The starting design is a nanobody (VHH) that sits against a largely hydrophobic surface of its target, a helix-turn-helix domain-containing protein from Bacillus.

Target sequence: MTIITNELFELIRRHQNMTQKEFADLLGISRKTVSAIERNKRPVSKRTEHKLIQKVPISDSLLNYKMRHDSLKEFIKTEVSQ

Starting design: QVQLVESGGGMVQPGGSLRLSCAASGFTFSDYSMSWVRRAPGKGPEWVSSILVHYGKILYADSVKGRFTISRDNAKNTLYLQMNSLKPEDTALYYCAKSKDPLGLDFGDWGQGTQVTVSS

Modelled complex:
Amino acid sequence: MTIITNELFELIRRHQNMTQKEFADLLGISRKTVSAIERNKRPVSKRTEHKLIQKVPISDSLLNYKMRHDSLKEFIKTEVSQ
Amino acid sequence: QVQLVESGGGMVQPGGSLRLSCAASGFTFSDYSMSWVRRAPGKGPEWVSSILVHYGKILYADSVKGRFTISRDNAKNTLYLQMNSLKPEDTALYYCAKSKDPLGLDFGDWGQGTQVTVSS
Repeated sequence: MTIITNELFELIRRHQNMTQKEFADLLGISRKTVSAIERNKRPVSKRTEHKLIQKVPISDSLLNYKMRHDSLKEFIKTEVSQ
Repeated sequence: QVQLVESGGGMVQPGGSLRLSCAASGFTFSDYSMSWVRRAPGKGPEWVSSILVHYGKILYADSVKGRFTISRDNAKNTLYLQMNSLKPEDTALYYCAKSKDPLGLDFGDWGQGTQVTVSS
């Protein structure tokens, strides 16, 4: 079963260069909900997932940003574990 | 248990074509968004194309639009990448990736890759 993590949720907002208020407006949810998700006080719900799928433009920039972020995490983990 | 096995790579001249396959097992293939990612020598990973589980949405990197076609056959648990009009810049190890999220952004499992080499 697929899931959008709170980390991925915030990464999408930051890549889009949006404030929490702007992101809330895009998704049609409250700014308090965005804040709660990013503070790990509540999970990304299936309803919020659906809104992300409909409203967030998936682009080369976002995909490559996410993959570069993941590659850096893998590299750092390898260096630390030695 | 998740296994992704890429095949169909090889050496071709510029302007040539190749068709990559990715055989998937160990999960319900039709439930997951799938992607192709490539890694050129000395470079980090570069996203190529995705086919998302919701509404069959298909996405391409700008560098491959009009030349590459992603498809899937859910009955055969297989992902495909048809690559036409190949350029030397397409030389890379091509990976099949299974996404953890419905947007195709968070890759949880990868294959070992298949090498594509485009040179004259």

All structures and outcomes described here are computer predictions, and no binding was measured. Residues are numbered sequentially along each chain, not by an antibody scheme.

The binder's CDR3 loop lays Pro102, Leu103 and Leu105 across target residues that include Ile4, Leu8, Ile53 and Ile58. Framework residues Val37, Pro45 and Trp47 gather around the target's helical Met67, while CDR1 meets the target's N-terminus and CDR2 reaches its Ile53 and Ile58. This is the first working design.

## Design 1: Y55L and K100D

The prediction for Y55L with K100D is a loss of binding. In the starting binder, Tyr55 of CDR2 only grazes target His50, and Lys100 of CDR3 shares a backbone hydrogen bond with target Ile3. The variant has no reliable modelled position, and the old contacts do not explain the loss. Neither change is kept.

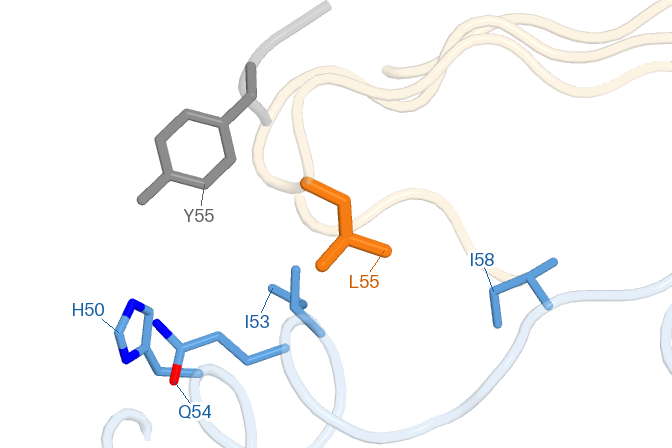
Y55L is overlaid on the earlier pose, with the old side chain gray, the new one orange, and target His50, Ile53, Gln54 and Ile58 blue. Only one of the repeated predictions is pictured each time, with dashes for its possible hydrogen bonds; a bond that most other predictions lack is treated as absent in the text.

## Design 2: H54D and K100N

Carrying H54D and K100N, the binder is predicted to attach more firmly. In CDR2, His54 rests against target Ile53, which the smaller Asp54 hardly reaches. Asn100 preserves the bond to target Ile3, which uses only main-chain atoms. The pair makes the binder more negative, but the contacts offer no clear reason for the gain. This becomes the working design.

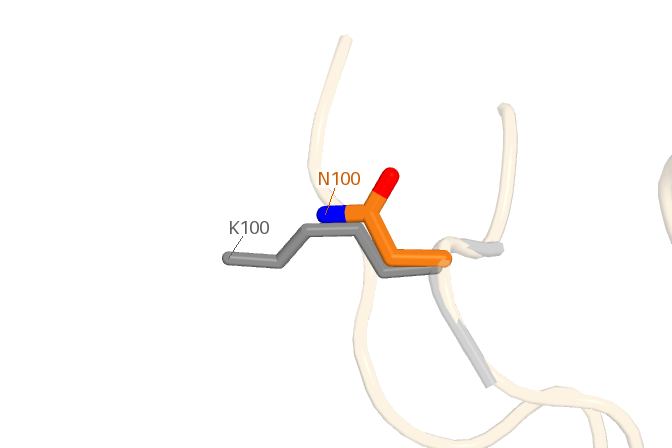
K100N is shown with no target residue near enough to draw.

## Design 3: Y32M and L105T

With Y32M and L105T, the binder is expected to bind far less readily. Its Tyr32, in CDR1, lies against target Thr2, and its Leu105 nestles among target Leu8, Ile12, Leu62 and Leu63. Threonine is shorter and more polar, so it probably fills this greasy patch poorly, although Y32M may contribute. No dependable pose emerges, and both changes are dropped.

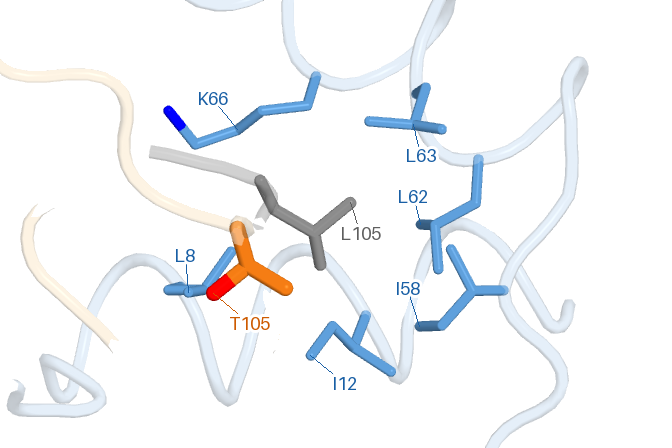
L105T is overlaid on the earlier pose among target Leu8, Ile12, Ile58, Leu62 and Leu63.

## Design 4: D54H and Y55L

The computed result for D54H with Y55L is a large loss, with no trustworthy placement on the target. In the working design, Asp54 just brushes target Ile53 and Tyr55 has no consistent partner, so direct contacts cannot account for the effect. The working design stands.

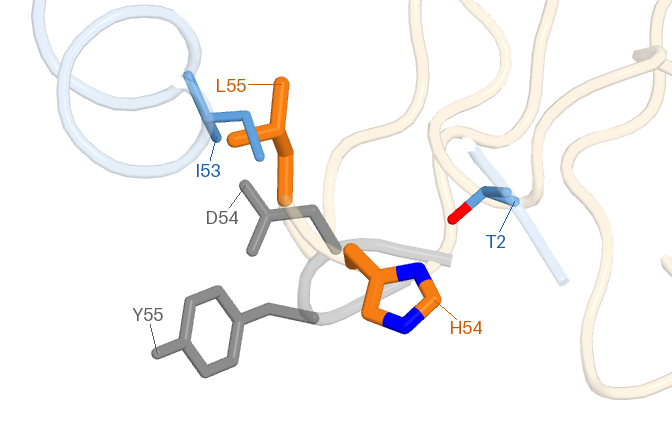
Y55L and D54H are overlaid on the earlier pose near target Thr2 and Ile53.

## Design 5: Y55L and N100D

Bearing Y55L and N100D, the binder is predicted to hold much less firmly. Beforehand, its Tyr55 makes no lasting contact and its Asn100 bonds to the backbone of target Ile3. Afterward, the pose is uncertain. Y55L is common to designs 1, 4 and 5, which suggests that leucine suits this CDR2 position poorly, though it is not tested alone. Both changes are discarded.

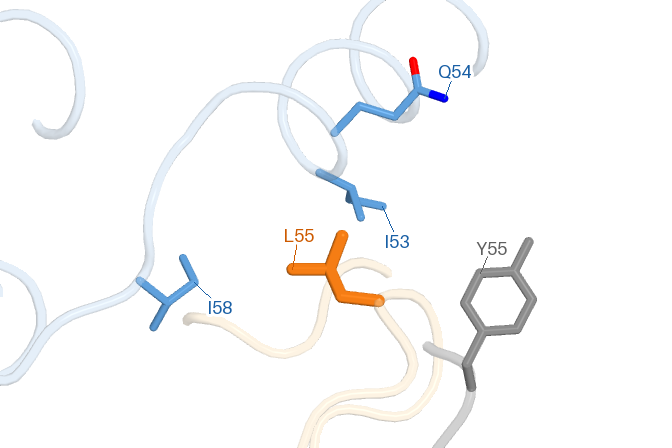
Y55L is overlaid on the earlier pose beside target Ile53, Gln54 and Ile58.

## Design 6: Y32D and N100L

With Y32D and N100L, the modelled binder engages the target less readily. Its Leu100 retains the backbone bond to target Ile3, but Asp32 only skims target Thr2, where the tyrosine had packed. Binder Pro102 now also meets Thr2. Losing the broad aromatic ring is a plausible cost, though the leucine may share the blame. Neither change is kept.

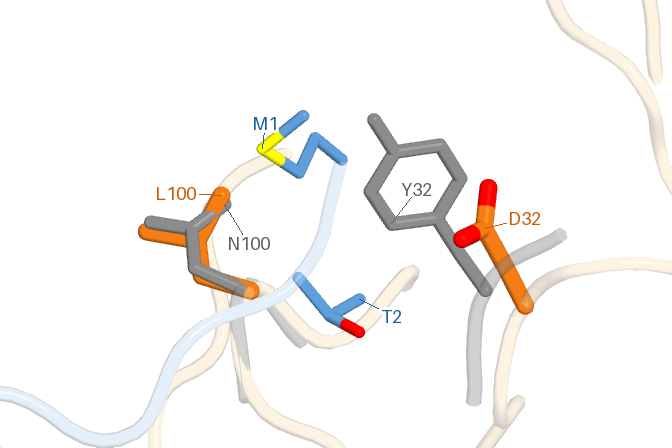
N100L and Y32D are shown with target Met1 and Thr2.

## Design 7: S99A and N100D

The prediction for S99A with N100D is a gain. Neither serine nor alanine at CDR3 position 99 makes steady contact, and Asp100 keeps the backbone bond to target Ile3. Farther along the loop, Leu105 picks up target Ile58, so the pair may act by adjusting how CDR3 sits. Aspartate is evidently acceptable at 100 in this setting, which adds to the suspicion on Y55L in design 5. Both changes enter the working design.

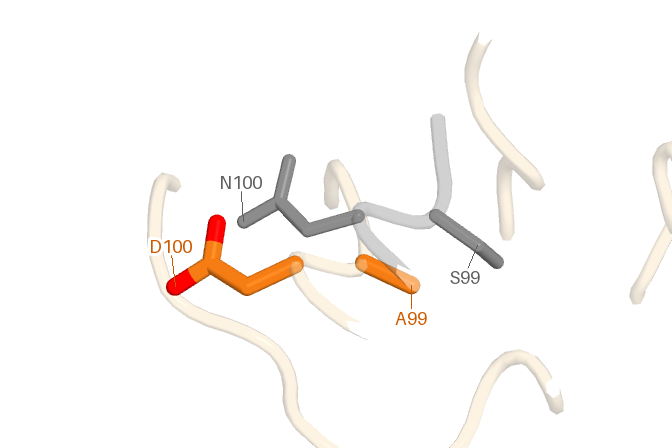
N100D and S99A are shown with no target residue within drawing range.

## Design 8: L52F and D101I

Carrying L52F and D101I, the binder is expected to attach far less firmly. Its Leu52, in CDR2, has no regular target contact, while its Asp101, in CDR3, leans on target Leu8. Isoleucine might seem a natural partner for leucine, yet the variant cannot be placed reliably. Either its branching or the bulkier phenylalanine could disturb a loop. The working design is unchanged.

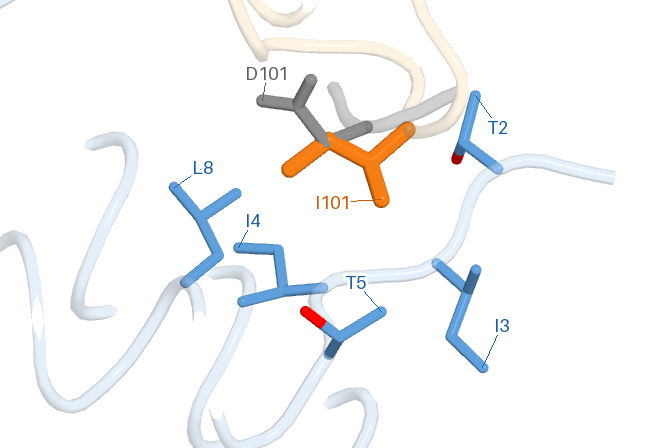
D101I is overlaid on the earlier pose beside target Thr2 to Thr5 and Leu8.

## Design 9: D54H and L59I

With D54H and L59I, the binder is predicted to bind more readily. Its restored His54 lightly touches target Thr2 and Ile53, and Ile59 meets target Ile58 as the leucine did.

The larger difference is at binder Tyr55, which now lies against target Ile53 and Ile58 and hydrogen-bonds to the backbone of target Val56. Meanwhile, binder Leu103 gives up its contact with Ile58. The changes seem to reseat CDR2 so that the tyrosine can offer both packing and polar bonding. Both are carried forward.

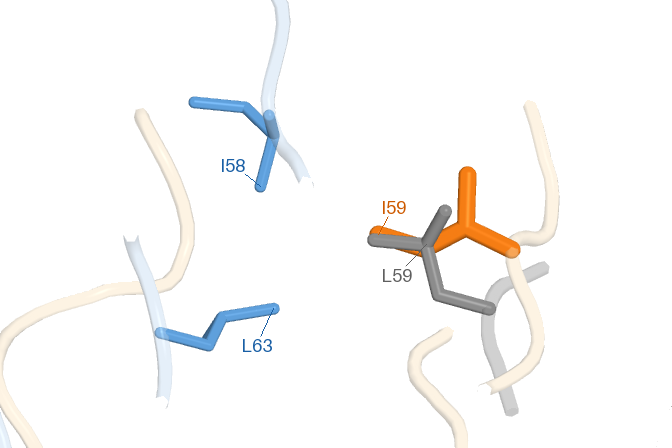
L59I is shown with target Ile58 and Leu63.

## Design 10: L105G and D106S

The computed result for L105G with D106S is a heavy loss. Glycine removes the side chain that fits among target Leu8, Ile12, Ile58, Leu62 and Leu63, and neutral serine cannot reproduce the salt bridge from binder Asp106 to target Lys66. Either could explain why no convincing pose is found. Both changes are dropped.

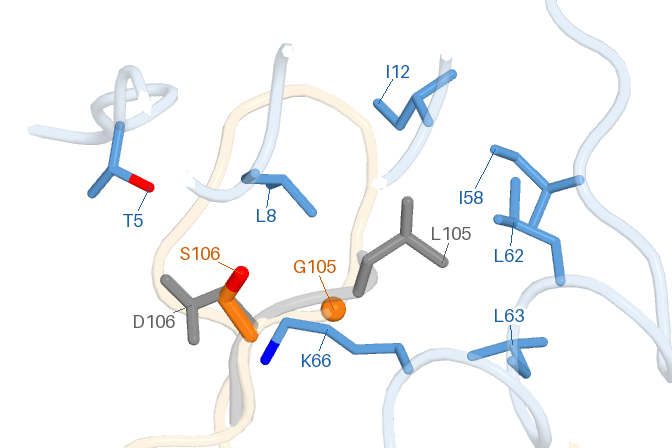
L105G and D106S are overlaid on the earlier pose near target Leu8, Ile12, Leu62, Leu63 and Lys66.

## Design 11: D101Q and L103W

Bearing D101Q and L103W, the binder is predicted to hold far less firmly. In the working design, Asp101 touches target Leu8, and Leu103 fits against target Ile4, Leu52 and Ile53. Tryptophan is hydrophobic too, but may be too large for that space. With the pose uncertain and glutamine also present, this remains an inference. Neither change is kept.

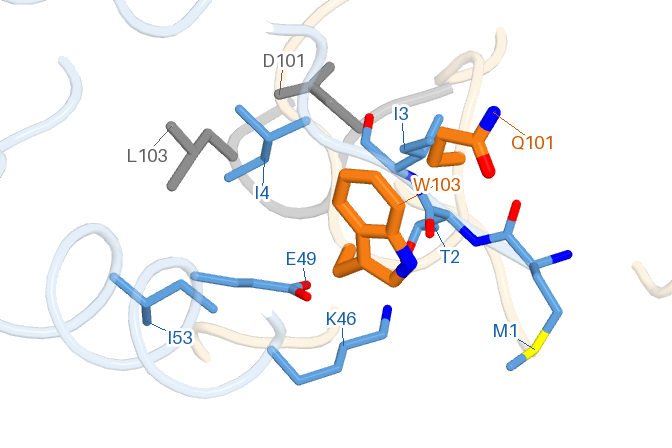
L103W and D101Q are overlaid on the earlier pose near target Met1 to Ile4, Glu49 and Ile53.

## Design 12: D101Y and L103H

With D101Y and L103H, the binder is expected to bind much less readily. Tyrosine puts a large ring where the compact aspartate meets target Leu8, and histidine brings polar atoms to the site lined by target Ile4, Leu52 and Ile53. Both are plausible mismatches, and the variant finds no settled position. The working design stands.

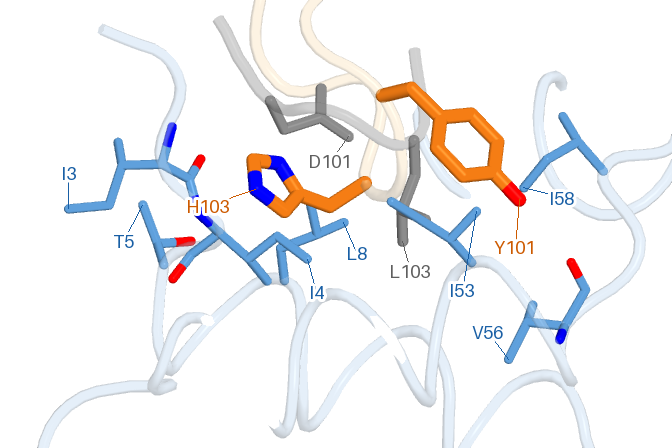
L103H and D101Y are overlaid on the earlier pose near target Ile4, Leu8, Ile53, Val56 and Ile58.

## Design 13: Y55Q and D101N

The prediction for Y55Q with D101N is a large loss, without a reliable pose. Glutamine can form hydrogen bonds but lacks the ring that binder Tyr55 presents to target Ile53 and Ile58. Asparagine keeps roughly the shape of binder Asp101, next to target Leu8, while removing its charge. The ring, the charge or both may matter, and the changes are discarded.

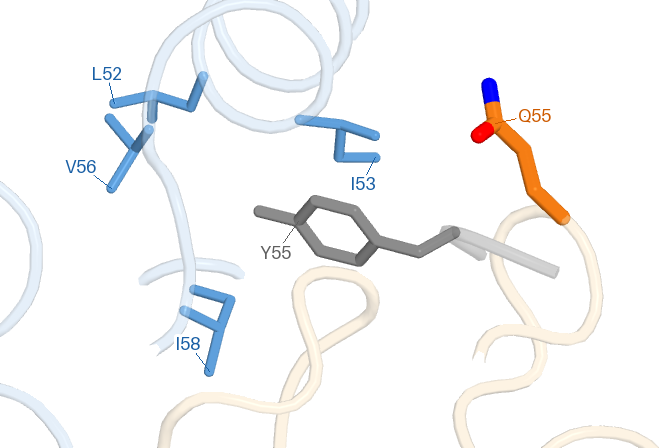
Y55Q is overlaid on the earlier pose beside target Leu52, Ile53, Val56 and Ile58.

## Design 14: Y55A and D106L

Carrying Y55A and D106L, the modelled binder attaches far less firmly. Its Ala55 loses the tyrosine's packing and hydrogen bond, and its Leu106 trades the salt bridge with target Lys66 for contact with target Leu8.

The effects spread: binder Tyr32 and Asp100 lose their bonds to the backbone of target Met1 and Ile3, and binder Asp101 leaves Leu8. New packing by binder Pro45, His54 and Leu103, on target Ser71, Ile53 and Ile58 respectively, apparently cannot compensate. Neither change is kept.

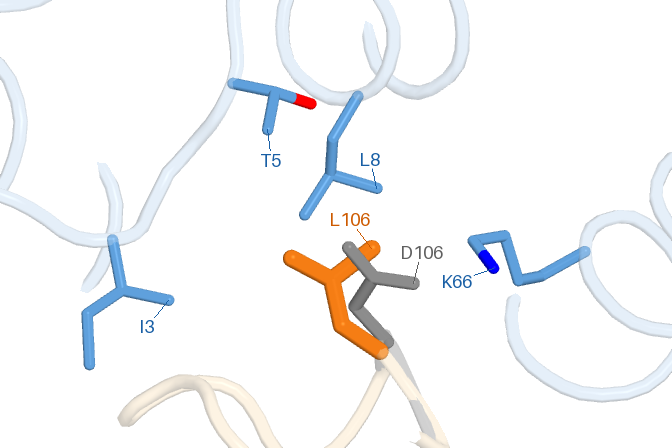
D106L is shown with target Ile3, Thr5, Leu8 and Lys66.

## Design 15: D101W and F107L

With D101W and F107L, the binder is predicted to bind far less readily. Tryptophan may crowd the spot beside target Leu8, while leucine offers less surface than Phe107 of CDR3, which covers target Leu63 and Met67. No dependable pose is available to distinguish these explanations. The working design is retained.

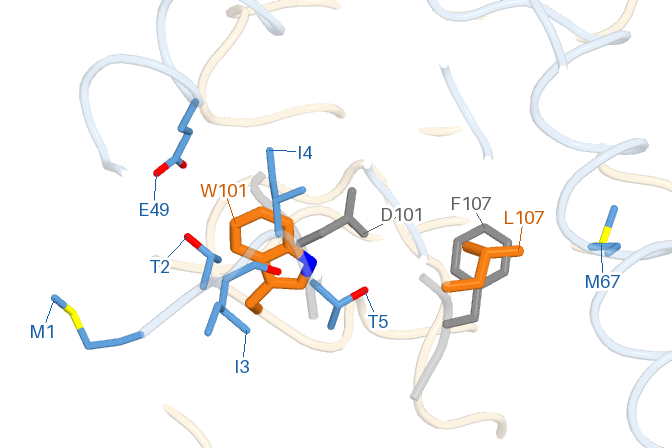
D101W and F107L are overlaid on the earlier pose near target Met1 to Thr5, Glu49 and Met67.

## Design 16: L52V and L105P

The computed result for L52V with L105P is a steep loss, and the placement is uncertain. Binder Leu52 now reaches target Ile58 in the working design, and valine may fall short. Proline restricts the CDR3 backbone and is unlikely to match the reach of Leu105 into the patch around target Leu8 and Leu62. Both changes are dropped.

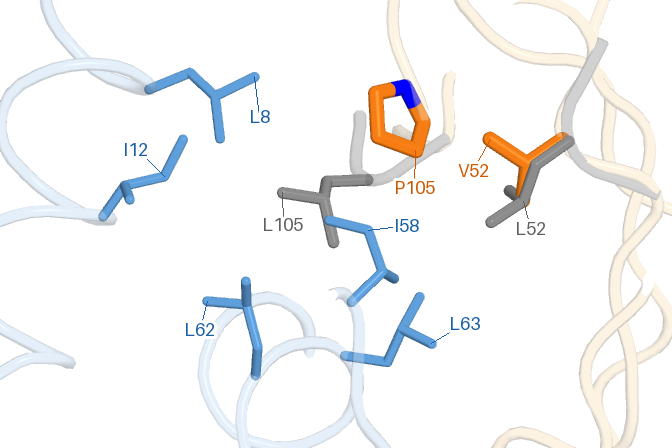
L105P and L52V are overlaid on the earlier pose near target Leu8, Ile12, Ile58, Leu62 and Leu63.

## Design 17: D100K and D101S

Bearing D100K and D101S, the binder is expected to hold much less firmly, with no clear pose. Lysine at 100 supports the backbone bond to target Ile3 in the starting design, so that bond is an unlikely explanation. Serine may lose the contact with target Leu8, or the more positive loop may sit differently. The working design stands.

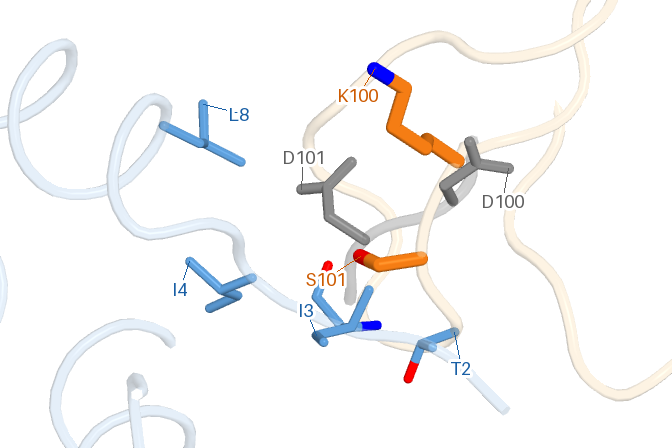
D100K and D101S are overlaid on the earlier pose near target Thr2, Ile3, Ile4 and Leu8.

## Design 18: L105W and D106Q

With L105W and D106Q, the binder is predicted to engage far less readily. Tryptophan may overfill the hydrophobic site of binder Leu105. Glutamine would relieve any repulsion from target Asp70, but would also forfeit the salt bridge to target Lys66. The variant cannot be positioned with confidence, and neither change is kept.

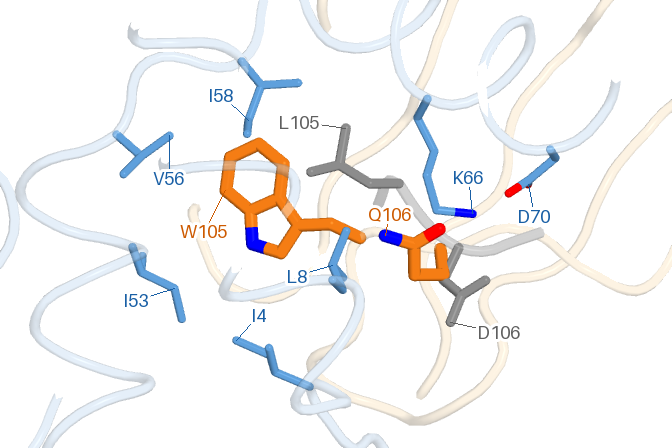
L105W and D106Q are overlaid on the earlier pose near target Leu8, Ile58, Lys66 and Asp70.

## What the predictions favor

Design 9 is the best overall. It differs from the start by L59I, S99A and K100D, has a confidently modelled interface, and is predicted to bind far better.

Final design: QVQLVESGGGMVQPGGSLRLSCAASGFTFSDYSMSWVRRAPGKGPEWVSSILVHYGKIIYADSVKGRFTISRDNAKNTLYLQMNSLKPEDTALYYCAKADDPLGLDFGDWGQGTQVTVSS

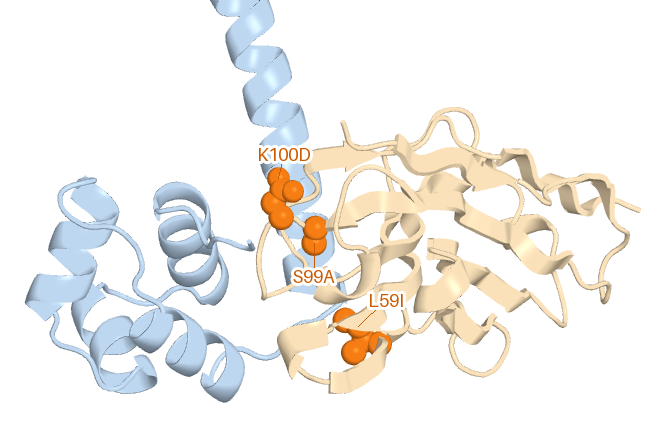
The whole final complex shows the target in pale blue, the binder in pale orange, and side chains that differ from the start as orange spheres.

Because every change is tested with a partner, preferences at single positions are inferences. The predictions favor medium-sized aliphatic side chains on the target's hydrophobic face, with binder Leu103 and Leu105 at its center and binder Leu52 and Ile59 beside target Ile58. They favor aromatic rings around this core: binder Tyr32 at the target's N-terminus, Tyr55 by its Val56 loop, and Trp47 and Phe107 over its Leu63 and Met67.

Among the binder's polar positions, they favor keeping Asp101 beside target Leu8 and Asp106 paired with target Lys66. Position 100 bonds through its backbone and accepts several side chains, with aspartate next to Ala99 in the best design. The changes to avoid, on these predictions, are shrinking, enlarging or adding polarity to the CDR3 leucines, removing the tyrosine rings, and replacing the aspartates at 101 and 106.